Designing a minibinder for a bacterial ABM domain-containing protein

The surface that the binder covers on this bacterial ABM domain-containing protein spans a helix, a strand and nearby loops, and mixes charged, polar and hydrophobic side chains.

Target sequence: MITVIWDTWLKPGAEQEGLRLTRQVWSDMRSFEGYVSHQIFIDKDAPGHIIALAHWRSRADADAVREKYKDSDTVRRLTPLLARPRERWVTCEDQAT

Starting binder, 74 residues: MLTEEESYQRNIRRTARRMIRPAEAGELPNGALTPMDAYLDYRRIARDAREIGDDELARTLARLARRAYREAMS

In silico complex, binder last:
């Protein structure tokens, strides 16, 4: 199992709509093969800063979904609300813990 | 050092516990906006728990899934 971390920074004034669209993205992910779960965190010091952790069975599943979903209406609506390009990290849990 | 399979099983159990804990307080798991979301999440993780052979965990999640479904239909 892998964890994909997404870092989203929204433009000032776009926080409510950006969060709504971000929630919609992760709701849509439930229908894709390899999806396990997700969590959404809002930075308490910057409400336009959203961190999502997504658990997938494999990197191949997560990468396939990114390709299939990139042209979705939800992503198209979210893109103009971003203060900067979204960042993505593909990680695994540290076995020492 | 864990094997890939052992690591997968540990991660499924950790995910399941993270979802069960909020239910003890009557809350939806993080990422679930509605009882229907929670139903789908519990059902998926229950299947994963059965796949790794953790039948007790699977039964717990299945019970939570049934409860969430009833709430979604109320």
């Amino acid at each position: 199992m892998i964890t994909v971390i997404w870092d989203t920074w929204l433009k000032p004034g776009a926080e409510q709509e950006g969060l709504r669209l971000t929630r919609q993205v992760w709701s849509d992910m439930r229908s894709f093969e390899g999806y396990v779960s997700h969590q959404i965190f809002i930075d308490k010091d910057a409400p336009g800063h959203i961190i999502a952790l997504a658990h997938w069975r494999s990197r191949a599943d997560a990468d396939a979904v990114r390709e299939k979903y990139k042209d979705s209406d939800t992503v198209r609506r979210l893109t103009p609300l971003l203060a900067r390009p979204r960042e993505r990290w593909v990680t695994c849990e540290d076995q020492a813990t | 050092m864990l094997t890939e399979e052992e690591s997968y099983q540990r991660n499924i159990r950790r995910t399941a516990r993270r979802m069960i804990r909020p239910a003890e307080a009557g809350e939806l798991p993080n990422g679930a906006l509605t009882p229907m979301d929670a139903y789908l999440d519990y059902r998926r993780i229950a299947r994963d728990a059965r796949e790794i052979g953790d039948d007790e965990l699977a039964r717990t999640l299945a019970r939570l899934a049934r409860r969430a479904y009833r709430e979604a239909m109320s």

The target site comprises R23, S27 and R30 on the helix, V36, H38, Q39 and I40 on the strand, and M1, G34, Y35, R57, E93, Q95 and T97 in loops. All structures and binding effects here are computed, not measured in a laboratory. Each candidate is made from and compared with the parent sequence, the best design so far. Initially this is the starting binder, which has no reliable predicted position on the target.

1. What does D41P, in the binder's second helix, do? It is predicted to impair binding. Neither version is placed reliably, so contacts cannot explain the result. Proline removes a negative charge and tends to disrupt helices, and either effect could contribute.

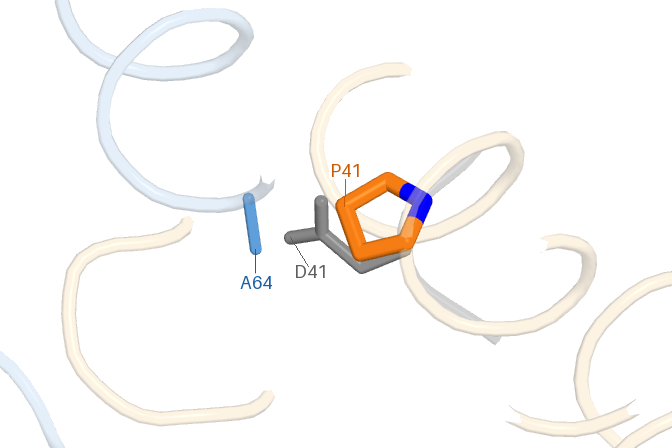
D41P is shown with target A64, the parent laid onto the candidate's pose, with the old side chain gray, the new one orange and the target blue. Only one of the repeated predictions is pictured each time, with dashes for its possible hydrogen bonds; some don't hold up in repeat predictions, and the text doesn't count them.

2. How does A32Y, in a binder loop, fare? The calculation disfavors it. Tyrosine offers much more packing surface than alanine, but the binder still finds no definite position, and the cause of the decline is unclear.

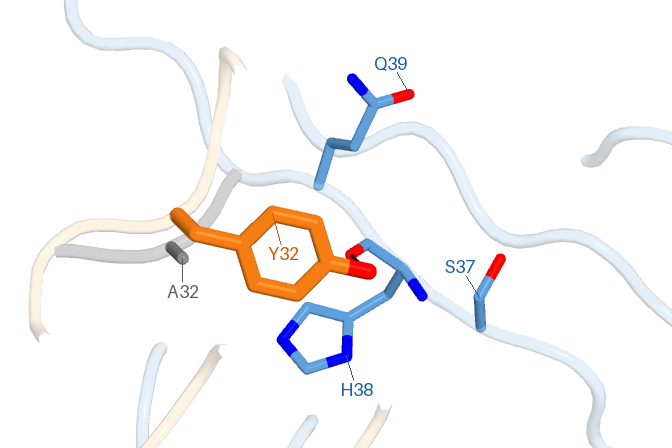
A32Y is shown with target S37, H38 and Q39, the parent overlaid on the candidate.

3. What follows from R10S+L33M+D41S, spanning the binder's first helix, loop and second helix? The candidate underperforms in silico. Two charged residues become serine, which generally supports helices less well, but without a dependable interface no single mutation can be blamed.

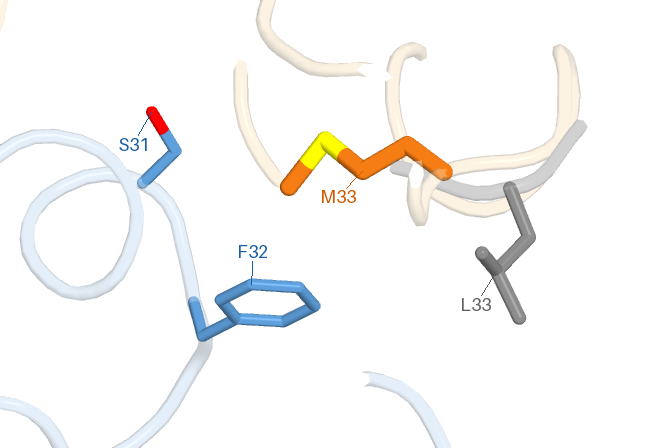
L33M appears with target S31 and F32, the parent overlaid on the candidate.

4. What happens with G31W+E51K, in the binder's loop and second helix? The pair is predicted to impair binding. It exchanges a flexible glycine for a bulky ring and reverses a charge. The binding geometry remains too uncertain to show which matters.

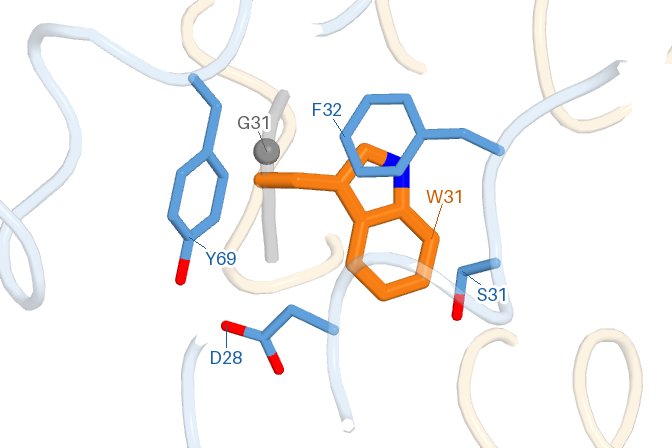
G31W appears with target D28, S31, F32 and Y69, the parent overlaid on the candidate.

5. How does L2A+R10D+I12T, in the binder's N-terminal loop and first helix, compare? It is disfavored by the calculation. Trimming hydrophobic side chains and replacing arginine with aspartate might unsettle the fold, though no trustworthy contacts are available to explain the result.

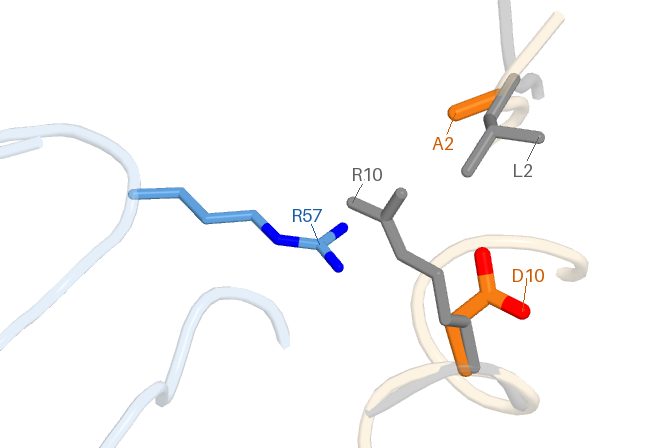
R10D and L2A appear with target R57, the parent overlaid on the candidate.

6. What is the effect of N30R in the binder's loop? It underperforms in silico. As the only mutation, it suggests that a long, positive side chain suits this position less than asparagine does, but the model offers no firm placement to show why.

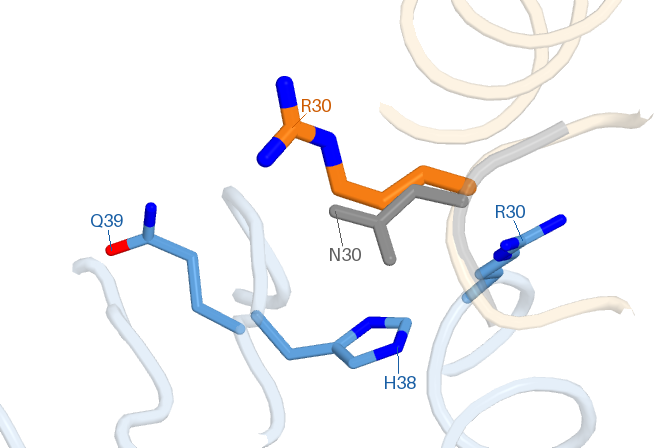
Binder mutation N30R appears with target R30, H38 and Q39, the parent overlaid on the candidate.

7. What comes of L2V+R18H+L33F, which alters two binder loop leucines and a first-helix arginine? Binding is predicted to be impaired. The loop positions stay hydrophobic while changing shape, and histidine is mostly uncharged. The complex remains ill defined, leaving the cause open.

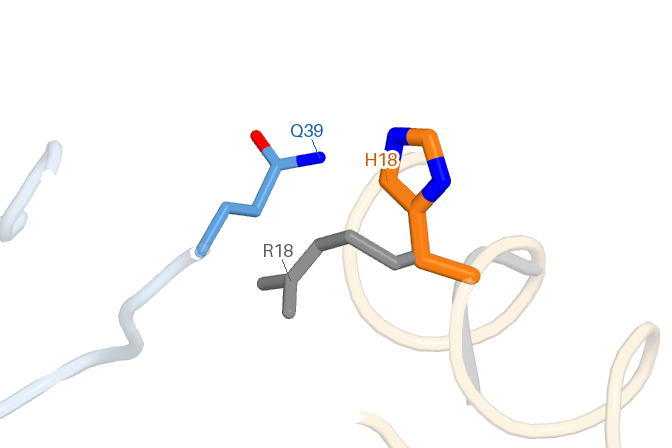
R18H is drawn with target Q39, the parent overlaid on the candidate.

8. How does L33I+E51M, in the binder's loop and second helix, perform? It is about level with the parent sequence in silico and is not kept. Contacts can now be read: I33 rests against target R23, whose long side chain offers a nonpolar surface, while M51 has no consistent target partner. Gaining a defined contact need not improve a design overall.

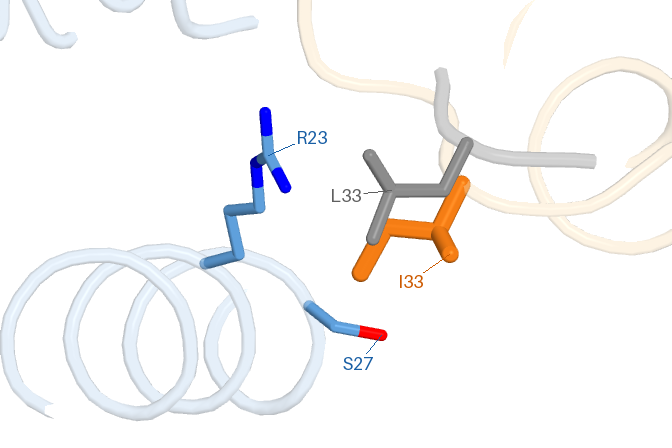
L33I is drawn with target R23 and S27.

9. What does M19L+N30R do, combining a first-helix mutation with the binder loop arginine? The calculation disfavors it, and its position on the target is unresolved. This agrees with candidate 6, although the contribution of M19L is unknown.

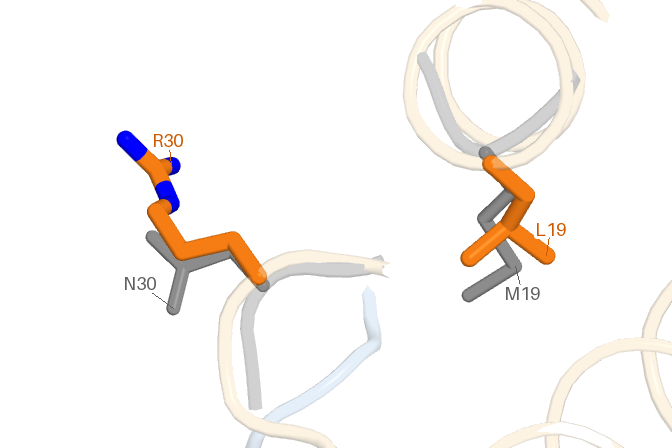
N30R and M19L are shown with the parent overlaid on the candidate and no target residue near enough to draw.

10. What results from D37N+I45V+D48P, all in the binder's second helix? Predicted binding is essentially unchanged, and the parent sequence stays. N37 lies against target R30, V45 only grazes target V36, and P48 makes no lasting contact. Gains and losses may cancel, but they cannot be separated here.

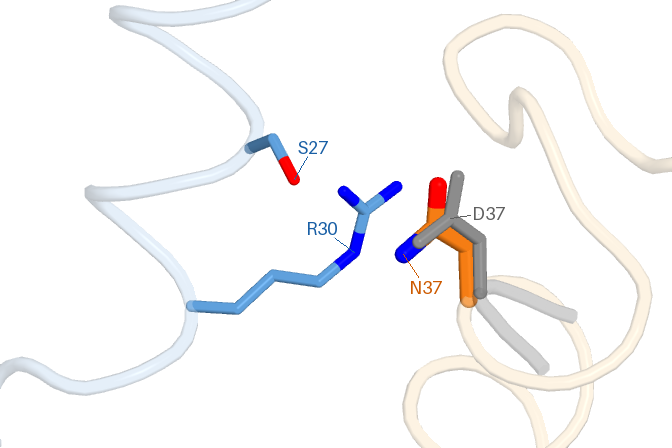
D37N is drawn with target S27 and R30.

11. How does D37E+A46S, in the same binder helix, fare? It is roughly neutral in the calculation and is not retained. E37 hydrogen-bonds to target S27 and both packs against and forms a salt bridge with target R30, while S46 has no regular target partner. An acid complements arginine well, so the contacts do not explain the lack of gain.

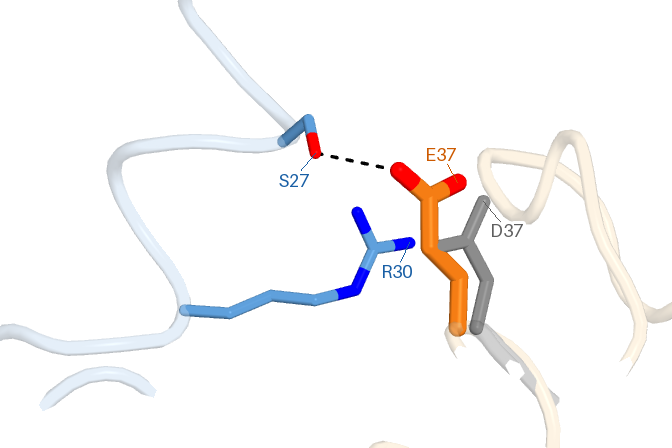
D37E is drawn with target S27 and R30.

12. What about R10L+D41E, in the binder's first and second helices? It underperforms in silico, with no dependable binding arrangement. D41E keeps the charge and adds length, while R10L removes a charge. Proline, serine and glutamate at binder position 41 all appear in disfavored candidates, but only proline is tested alone.

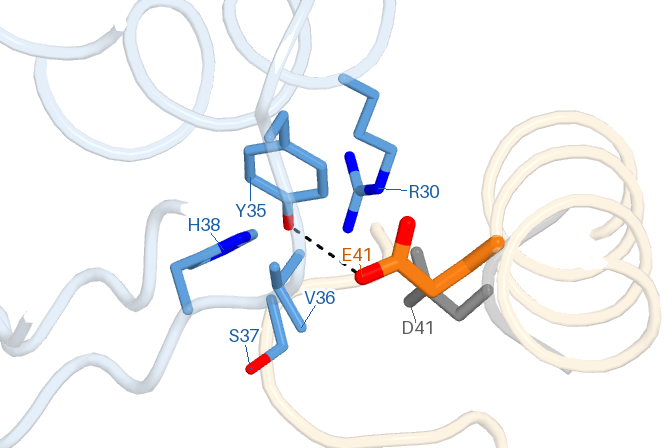
D41E is drawn with target R30, Y35, V36, S37 and H38.

13. What follows from A16G+L33Y+D48Y, across the binder's first helix, loop and second helix? It is predicted to improve binding and becomes the parent sequence. Where there was no reliable interface, Y33 now packs against target R23, and Y48 lies against target V36 and R57 while hydrogen-bonding to the backbone of target Y35. G16 makes no persistent target contact. Tyrosine plausibly suits these sites because its ring can cover valine or an arginine's flank while its hydroxyl can hydrogen-bond, though no mutation earns the credit alone.

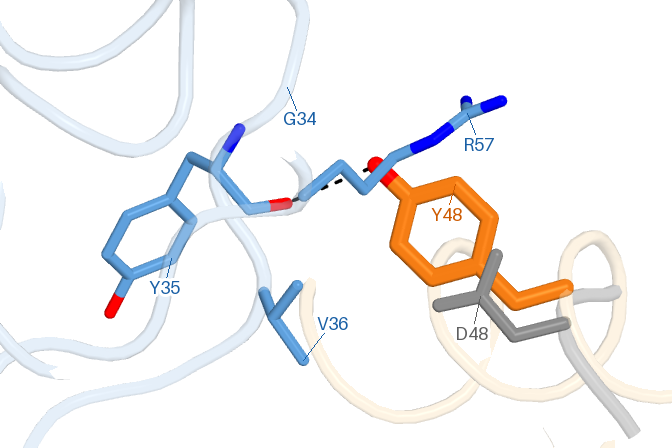
D48Y is shown with target G34, Y35, V36 and R57.

14. What does N30P+R44L, in the binder's loop and second helix, do? It outperforms the parent sequence by a large margin in silico, and both mutations carry forward. Binder N30 only brushes target H38 and Q39, whereas P30 packs against Q39 and may stiffen the loop. Binder R44 contacts target Y35 and hydrogen-bonds to the Y35 and V36 backbone, but holds its positive charge near target R30. L44 gives up those bonds and packs against both Y35 and V36. Reduced repulsion and better hydrophobic fit probably outweigh the lost bonds, but the share of each mutation is unknown.

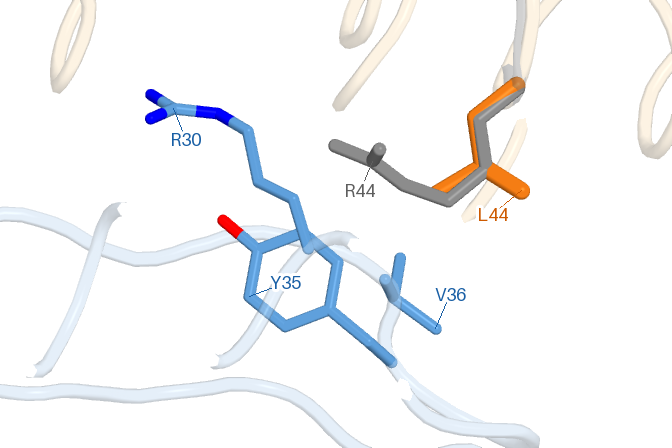
R44L is shown with target R30, Y35 and V36.

15. How does L2E+L40I+Y48E, in the binder's N-terminal loop and second helix, compare? It is predicted to impair binding greatly and is discarded. E2 turns a glancing contact with target Q95 into packing and a hydrogen bond, and I40 meets target R30 as L40 does. E48 forms a salt bridge with target R57, and binder R47 no longer sits near that like charge. However, Y48's packing against target V36 and R57 disappears, along with its bond to the target Y35 backbone. That loss is a likely cause, although the other mutations may contribute.

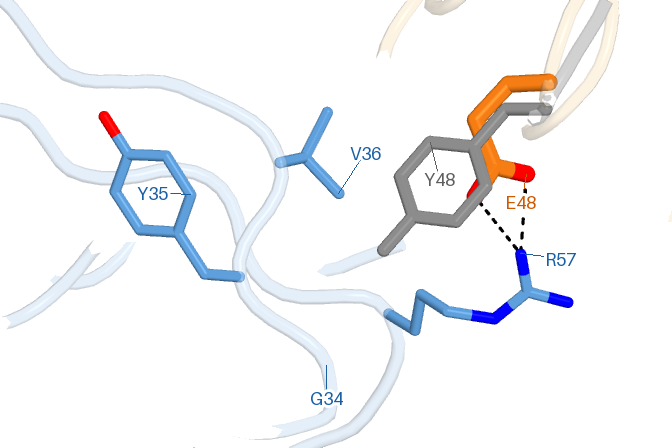
Y48E is shown with target G34, Y35, V36 and R57.

16. What is the effect of Y8W in the binder's first helix? The calculation favors it, and it becomes the parent sequence. Y8 packs against target R57, while W8 also reaches target M1 and V36. Binder Y48 loses its own packing against R57, so the larger ring's wider coverage appears to more than compensate. Here the gain belongs to a single mutation.

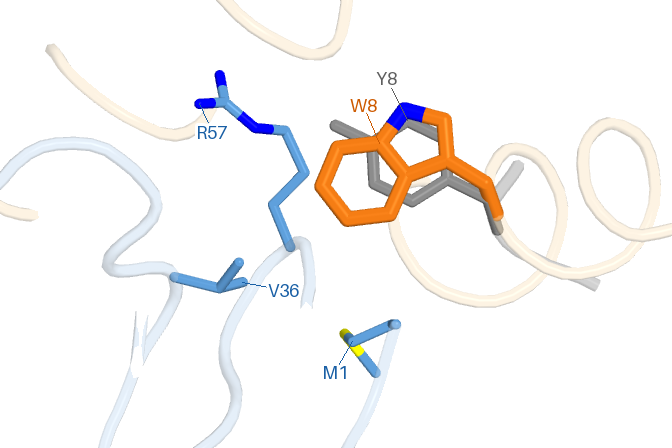
Y8W is shown with target M1, V36 and R57.

The best design overall is candidate 16, carrying Y8W+A16G+N30P+L33Y+R44L+D48Y. It far outperforms the starting binder in silico, and its interface is predicted with confidence.

Final sequence: MLTEEESWQRNIRRTGRRMIRPAEAGELPPGAYTPMDAYLDYRLIARYAREIGDDELARTLARLARRAYREAMS

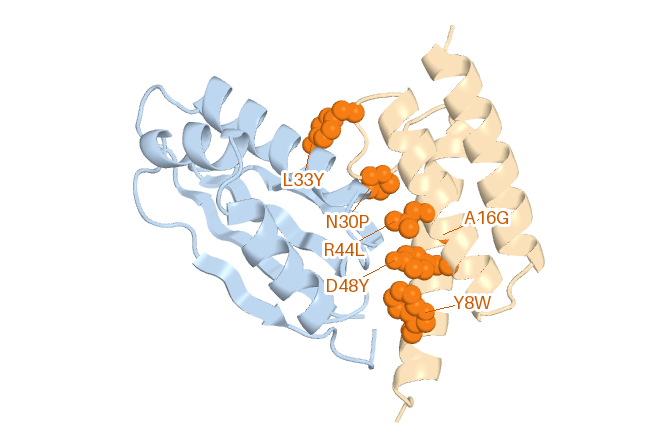
The whole final complex is shown with the target pale blue, the binder pale orange and side chains that differ from the start as orange spheres.

Against this target, the predictions favor aromatic and aliphatic side chains around target Y35 and V36. That means tryptophan at binder position 8, also reaching target M1 and R57, leucine at 44, isoleucine at 45, and tyrosine at 48, which combines packing with a backbone hydrogen bond. At target R30, the favored design keeps the acids D37 and D41 for salt bridges, L40 for packing and G31 for a hydrogen bond from its backbone. In the binder loop, P30 meets target Q39 and Y33 meets target R23. Binder N11 adds packing against target M1, and binder R14 pairs with target E93. Of the retained mutations, only Y8W is tested alone.

The predictions disfavor proline at binder position 41, arginine at 30 and tyrosine at 32, at least in the starting binder. Less directly, they argue against a positive charge at binder position 44, near target R30, and against trading the ring at 48 for an acid, even one that gains a salt bridge.